# Reshaping a helical minibinder against MraZ, swap by swap

A proline sits at the heart of this site, on a strand of the transcriptional regulator MraZ from Verrucomicrobiota. Its ring offers a small, rigid, nonpolar surface, and an 89-residue helical minibinder started out nestled around it. Every structure and outcome here was computed rather than measured, so the effects on binding are best read as educated guesses.

Target sequence: MSFALPQFNGFQEHKMDPKYRVAIPASWRPEEGQQLILQESRRYDVPCVRVLTLAAFAEMERVIRSSEKHSSGEIREALEFLHASILPVSVNNQGKLLIPKEWSQRAHLEAESTVMMVGRGEYFDIYNRADYARVFENQKARVAQNFGDLGIF

Starting binder: GAEEMAEELRRYLRRMGGRASFQEIGRFVYRRFGTEAYYALLQAYAIAAQRREERQEQQGQEPNEEAQEQFEQDLAELFAEYLRRQQQQ

Modelled complex:
Amino acid sequence: MSFALPQFNGFQEHKMDPKYRVAIPASWRPEEGQQLILQESRRYDVPCVRVLTLAAFAEMERVIRSSEKHSSGEIREALEFLHASILPVSVNNQGKLLIPKEWSQRAHLEAESTVMMVGRGEYFDIYNRADYARVFENQKARVAQNFGDLGIF
Amino acid sequence: GAEEMAEELRRYLRRMGGRASFQEIGRFVYRRFGTEAYYALLQAYAIAAQRREERQEQQGQEPNEEAQEQFEQDLAELFAEYLRRQQQQ
Repeated sequence: MSFALPQFNGFQEHKMDPKYRVAIPASWRPEEGQQLILQESRRYDVPCVRVLTLAAFAEMERVIRSSEKHSSGEIREALEFLHASILPVSVNNQGKLLIPKEWSQRAHLEAESTVMMVGRGEYFDIYNRADYARVFENQKARVAQNFGDLGIF
Repeated sequence: GAEEMAEELRRYLRRMGGRASFQEIGRFVYRRFGTEAYYALLQAYAIAAQRREERQEQQGQEPNEEAQEQFEQDLAELFAEYLRRQQQQ
């Protein structure tokens, strides 16, 4: 086995079209015959649409199932919610991904607006651009608080 | 096998009158066939739904009985295909 870097890195701005489709960066598109999963999510109380590979989703499910800190009832509830919060999707032949209108509205992603795509390593998140500023500042502050003495952040 | 599971899925879809949500279909597949089949469904549904969307866009029409039947056929065929791919891995 060889070392491999995570696929989803960096920040990119993209325009959502009138039908709630967004172009995915070419390097983030799945290989032919592989699909993606949308997940309704949030970070620092900011709503977003998370985009996962099937492998990333399976890993999240496995992490929940293997928790030693939670009861079987708590695990079952979390898995039920996880599965209720997703929708499988394909990237079309123009490299675009459809985000259902209701999902977009709940995440403040408006047709014809600019959205922020944020790489998170094994998945990426799609935010309203203005909303993402709050996520970035909160995440920066938290990392600085916990790791500030390293001088990296 | 894969073809029998796909036939059961297609019968389920017809019983639901073309109105089953992804979540209802997912629950049926998971409870009836288990986790590996559920993952095959995720891939099959994504493609079948995209094809349905593309057909509607080209025709400029609301969904109808013929379009729903094509979606159900696509979903069942793709489900069987992804199940077979899992067995070869």

That proline, the target's P88, was surrounded by binder residues F22, L42, Y45 and A46. The binder's third helix supplied most of the interface, running from the target's L54 and F57 to its R21. Each round applied one or more swaps to the template, meaning the best design so far.

## Round 1: S21D

The binder's S21, a loop residue with no lasting hold on the target, became aspartate. With S21D applied, predicted binding was essentially maintained.

The aspartate found no partner either, so the added charge probably lay too far from MraZ to matter. The starting design remained the template.

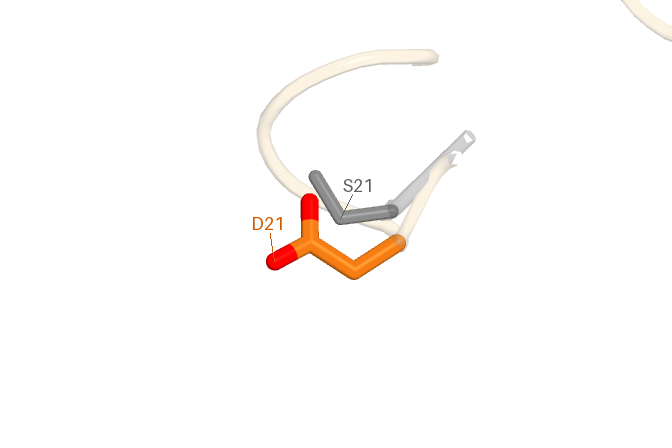
The S21D swap, with the old side chain in gray and the new one in orange; target residues, blue in these close-ups, are too distant to appear here. Each close-up shows one of several predicted models, with close polar atoms joined by dashes; a bond that most other predictions lack is treated as absent in the text.

## Round 2: Y39I/R85Y

On binder helix 3, Y39 rested against the target's L54, F57 and A58 and hydrogen-bonded to its E61, while R85, on helix 4, had no regular contact. With Y39I/R85Y, modelled binding came out weaker than for the template.

Neither new residue engaged the target. Isoleucine lacks both the reach and the hydroxyl of tyrosine, which makes Y39I the likelier cause, though it was not tested alone. Both swaps were dropped.

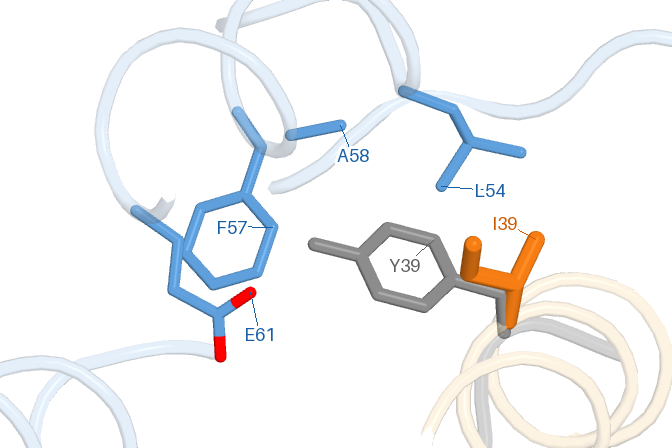
Y39I beside target residues L54, F57, A58 and E61.

## Round 3: Y45K

Lysine replaced the binder's Y45, a helix 3 residue that lay against the target's P88. The affinity forecast pointed sharply down.

The variant could not be placed on MraZ with any confidence, and it was discarded. Aromatic rings stack well on proline, and a flexible, charged lysine was presumably a poor substitute for that flat surface.

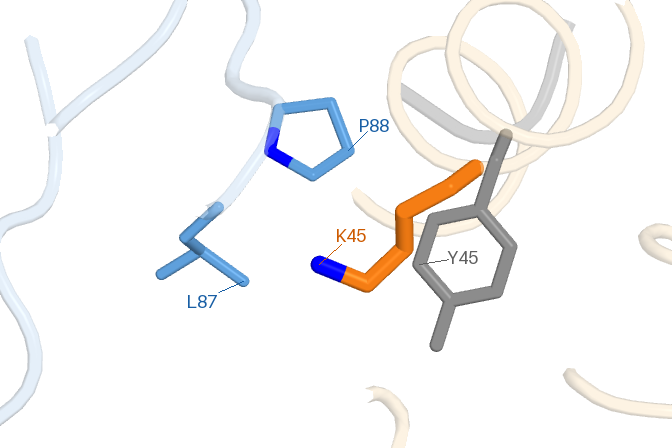
Y45K with the target's L87 and P88.

## Round 4: R51A

The binder's R51, on helix 3 but without a steady target partner, was trimmed to alanine. Computed binding by the R51A variant resembled that of the template.

The alanine also stayed clear of MraZ, suggesting that this position contributed little. Elsewhere, binder L42 picked up the target's I37, and binder Y39 lost touch with its L54. The template stood.

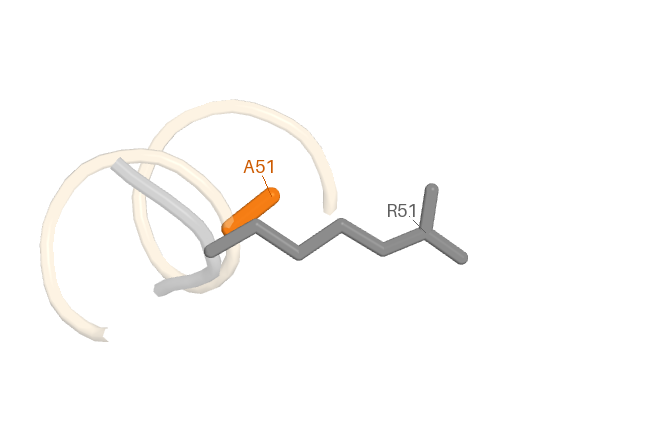
R51A, with no target residue near enough to draw.

## Round 5: L42I/A46S

Both swaps fell on binder helix 3. L42 touched the target's L54, F57 and P88, while A46 fitted against its Q35, P88 and V89 and made a backbone hydrogen bond to its S90. If I had to sum up the prediction for L42I/A46S in a word, it'd be "worse".

Both replacements kept their packing partners, and I42 added the target's I37. However, the bond to S90 disappeared, as did hydrogen bonds from binder Y38 to target H83 and from binder Y82 to the backbone of target G33. Different branching or an extra hydroxyl may have nudged the helix out of place. Neither swap was kept.

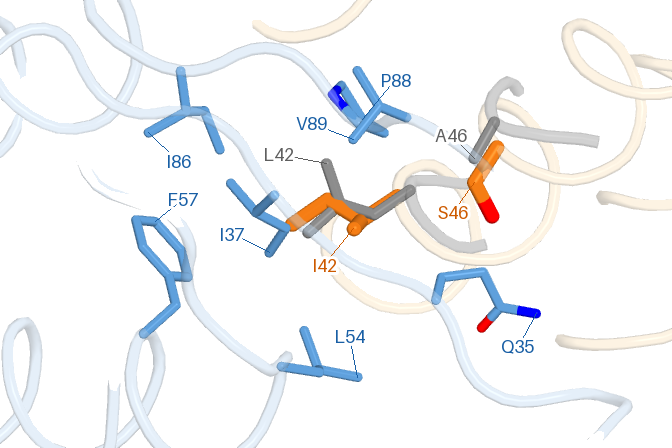
L42I/A46S among target residues Q35, I37, L54, F57, I86, P88 and V89.

## Round 6: Q50L

Further along helix 3, the binder's Q50 leaned on the target's S90 and N92 and hydrogen-bonded to S90. With Q50L applied, binding was predicted to be enhanced.

Leucine gave up the hydrogen bond but kept both neighbours, and binder L42 gained contact with the target's I37. A surface hydrogen bond often earns little because water competes for it, and leucine may have covered the same loop without the cost of stripping water from an amide. Q50L entered the template.

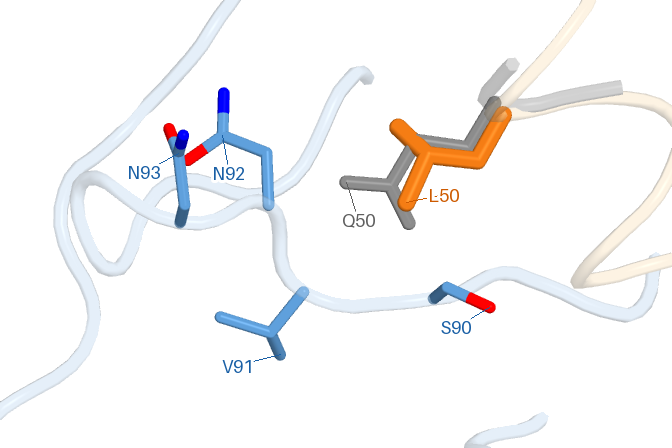
Q50L next to the target's S90, V91, N92 and N93.

## Round 7: F22S/Q23I/E53R

On binder helix 2, F22 covered the target's I86, L87 and P88, while Q23 touched its A84 and hydrogen-bonded to the I86 backbone. On helix 3, E53 formed a salt bridge with the target's R21 and lay against its L98. With F22S/Q23I/E53R, computed binding came out far weaker than for the template.

No reliable bound arrangement emerged, and the variant was set aside. Each swap could have contributed: serine removed an aromatic ring, isoleucine had no side-chain hydrogen bond to offer, and arginine put a positive charge opposite the target's R21.

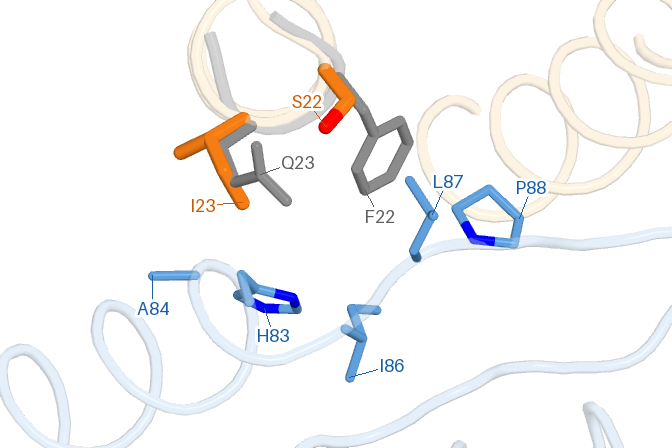
Q23I and F22S, with the variant laid onto the earlier design's pose, near target residues H83, A84, I86, L87 and P88.

## Round 8: Y39I/L42W/E53Y

These swaps spanned binder helix 3. Y39 had contacted the target's F57, A58 and E61; L42 its I37, L54, F57 and P88; and E53 its R21 and L98. Predicted binding by the Y39I/L42W/E53Y variant trailed that of the template by a wide margin.

The complex was too uncertain for new contacts to be read. Tryptophan may have overfilled the space that leucine occupied, while the other swaps removed groups that had paired with the target's E61 and R21. The template was unchanged.

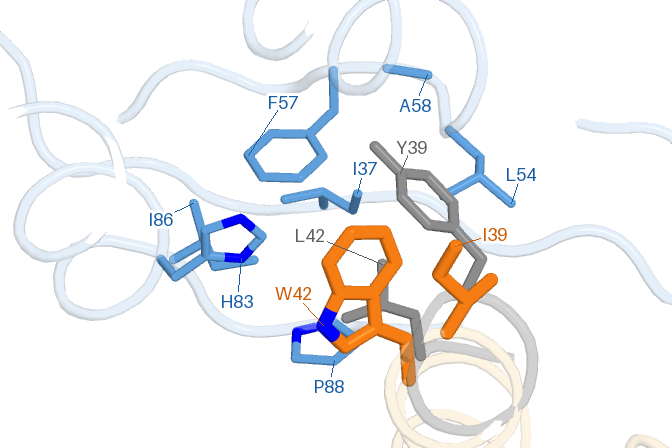
L42W and Y39I with target residues I37, L54, F57, A58, H83, I86 and P88.

## Round 9: F22L/A46L/L50N

The binder's F22 lay over the target's I86, L87 and P88; A46 met its Q35, P88, V89 and S90; and L50 covered its S90 and N92. In brief, the modelled verdict on F22L/A46L/L50N was "much worse".

This variant found no convincing seat on MraZ and went no further. Leucine could plausibly have wedged the surfaces apart where alanine had fitted, but that cannot be separated from losing the ring at binder position 22 or making position 50 polar again.

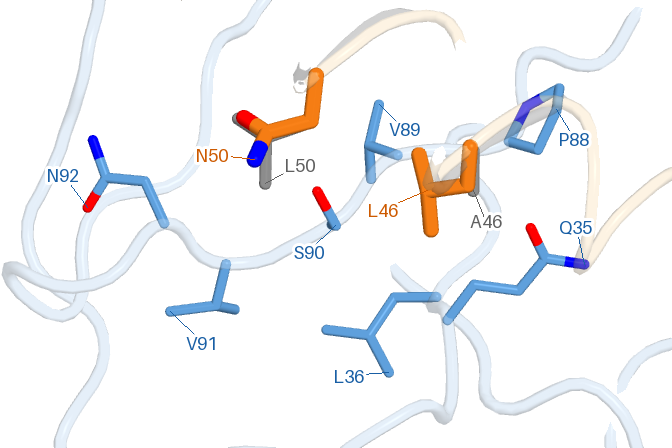
A46L and L50N alongside the target's Q35, L36, P88, V89, S90, V91 and N92.

## Round 10: E57D/A76V

The binder's E57, late in helix 3, formed a salt bridge with the target's R21, whereas A76, on helix 4, had no persistent contact. For E57D/A76V, the affinity forecast pointed up.

D57 now paired with the target's K19 as well as R21, and V76 stayed off the interface. The shorter acid may have held its charge where both basic residues could reach it, although an indirect contribution from valine remains possible. Both swaps joined the template.

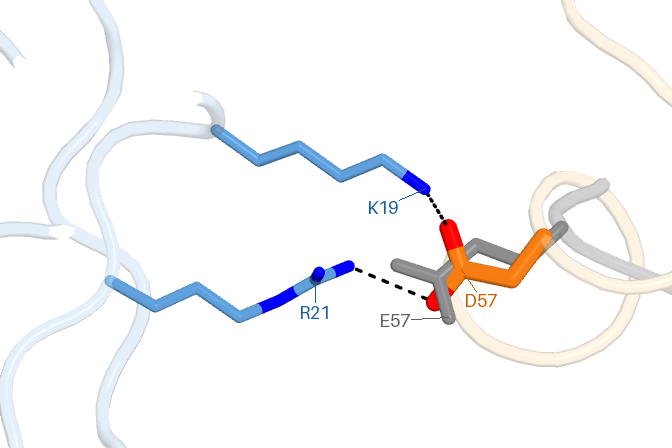
E57D with the target's K19 and R21.

## Round 11: E53Q/Q56E

On binder helix 3, E53 rested on the target's R21 and L98 and formed a salt bridge with the arginine, while Q56 had no stable partner. With E53Q/Q56E applied, binding was expected to stay about level.

Q53 retained only L98, E56 made no steady contact, and binder Y30 gained a hydrogen bond to the target's R65. Either the lost salt bridge was worth little or the other changes offset it. The swaps were not carried forward.

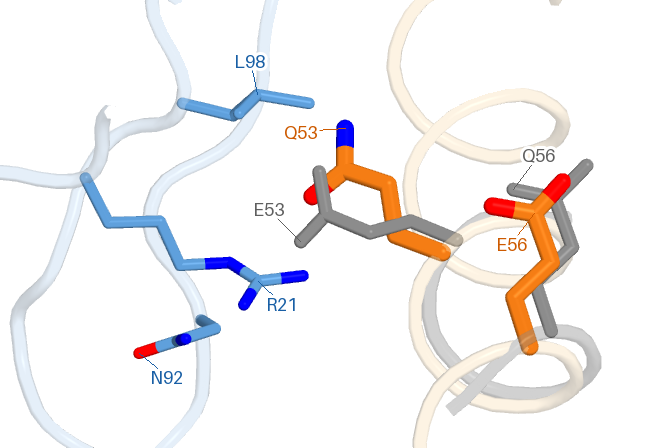
E53Q/Q56E near target residues R21, N92 and L98.

## Round 12: E7R

This swap reversed the charge of the binder's E7, a helix 1 residue outside the interface. With E7R, predicted binding came out about equal to the template's.

Arginine did not engage MraZ either, which probably explains the indifference. The template kept E7.

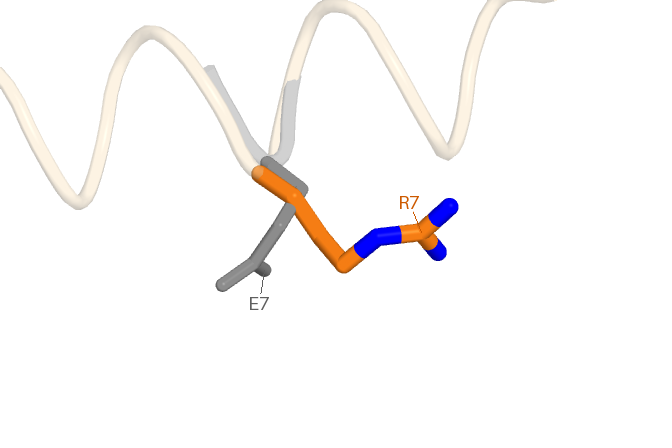
E7R, with no target residue within drawing distance.

## Round 13: A46S/D57E

The binder's A46 was tucked against the target's Q35, P88 and V89, its backbone bonded to S90, while D57 paired with the target's K19 and R21. For A46S/D57E, the affinity forecast fell steeply.

S46 kept alanine's contacts and even added a hydrogen bond to S90. Meanwhile, the restored E57 lost the target's K19, and binder I47 slipped off its Q35. These modest shifts do not fully explain so large a drop. Both variants carrying A46S fared worse, hinting that a hydroxyl fitted poorly there, but neither isolated it. The template held.

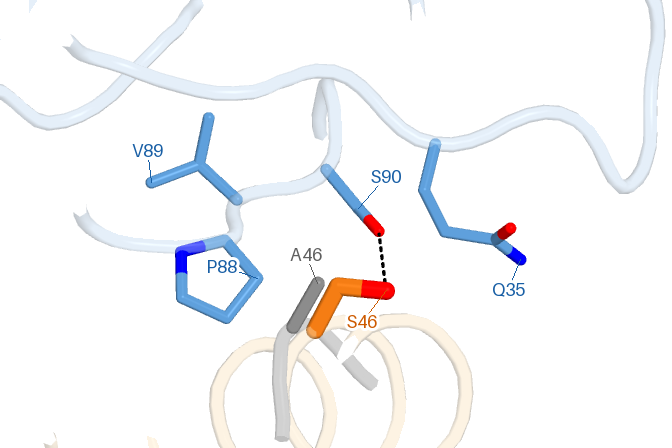
A46S amid the target's Q35, P88, V89 and S90.

## Round 14: Y30R/T35S/Q61E

The binder's Y30, on helix 2, lay against the target's H83, and T35, on helix 3, only grazed the target's E61 and R65. The binder's own Q61 sat in a loop with no consistent contact. Modelled binding by the Y30R/T35S/Q61E variant surpassed that of the template.

R30 still leaned on H83, and binder Y38 regained its hydrogen bond to that histidine. The other new residues had no steady partners. Arginine may have suited the nearby acidic E80 of the target, but no single swap can claim the gain. All three passed into the template.

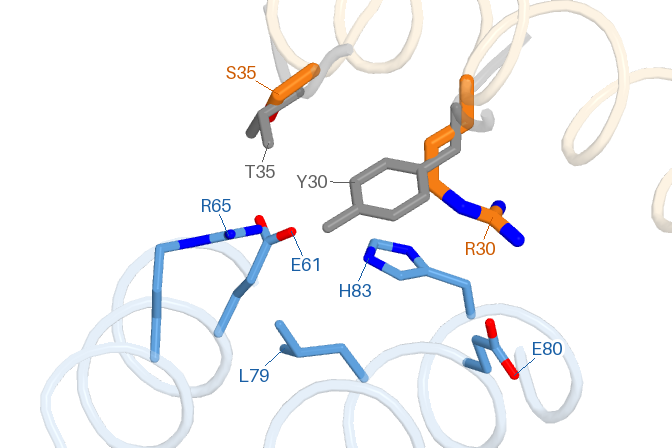
Y30R and T35S with target residues E61, R65, L79, E80 and H83.

## Round 15: R19K/G26S/E53Q

Neither the binder's R19, in a loop, nor its G26, on helix 2, held on to the target. Its E53 still touched the target's L98 and formed a salt bridge with R21. My one-word summary of the prediction for R19K/G26S/E53Q would be "worse".

Q53 again kept L98 and lost R21, while the binder's K19 and S26 made no lasting contact. Because E53Q was tolerated in round 11, the broken salt bridge is an incomplete explanation. Perhaps nothing compensated this time, or the accompanying swaps carried their own cost. None was retained.

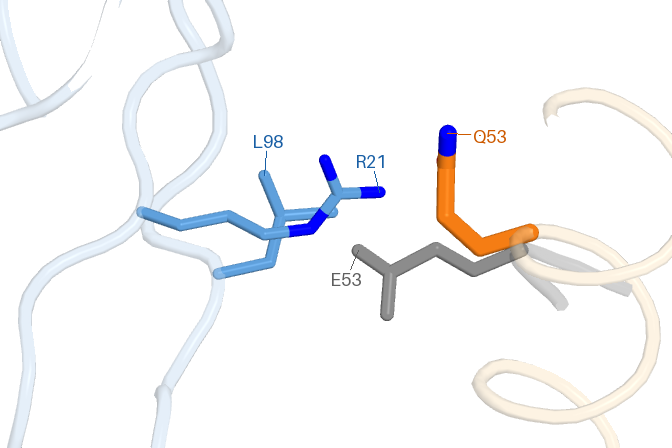
E53Q beside the target's R21 and L98.

## The resulting design: Y30R/T35S/Q50L/E57D/Q61E/A76V

The best design overall was the template from round 14, which also carried the swaps from rounds 6 and 10. Its interface was modelled with confidence, and its predicted binding was far better than the starting design's.

Final binder: GAEEMAEELRRYLRRMGGRASFQEIGRFVRRRFGSEAYYALLQAYAIAALRREERQDQQGEEPNEEAQEQFEQDLVELFAEYLRRQQQQ

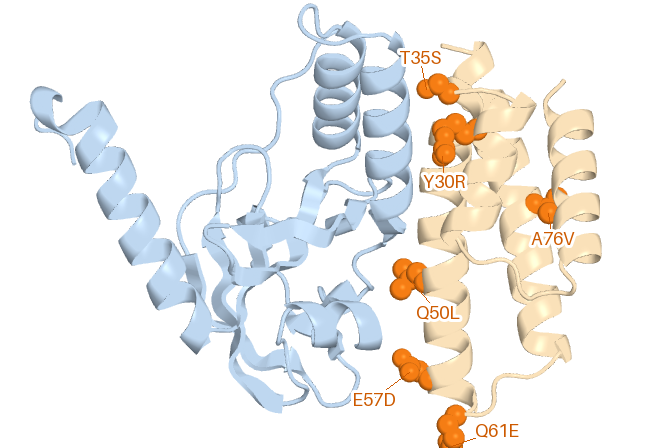
The whole final complex, with the target in pale blue, the binder in pale orange and the side chains that differ from the start as orange spheres.

## What MraZ wants from a binder

The predictions favored a close, nonpolar fit around the target's P88: aromatic rings at binder positions 22 and 45, leucine at 42 and a small alanine at 46. The evidence was cleanest for Y45, the only one of these changed alone. Beside that core, they preferred leucine to glutamine at position 50, over the target's S90 and N92.

Polar contacts framed the favored design. Binder Q23 bonded to the backbone of target I86, Y39 reached the target's E61 while covering its F57 and A58, and R30 and Y38 met its H83. Acids at binder positions 53 and 57 faced the target's R21, with aspartate at 57 also reaching its K19.

The predictions argued against lysine at binder position 45 and, less directly, against extra bulk at 42 or 46, serine at 46, losing the rings at 22 or 39, and a positive charge at 53. Lone charge changes off the interface, at positions 7, 21 and 51, made little difference to computed binding.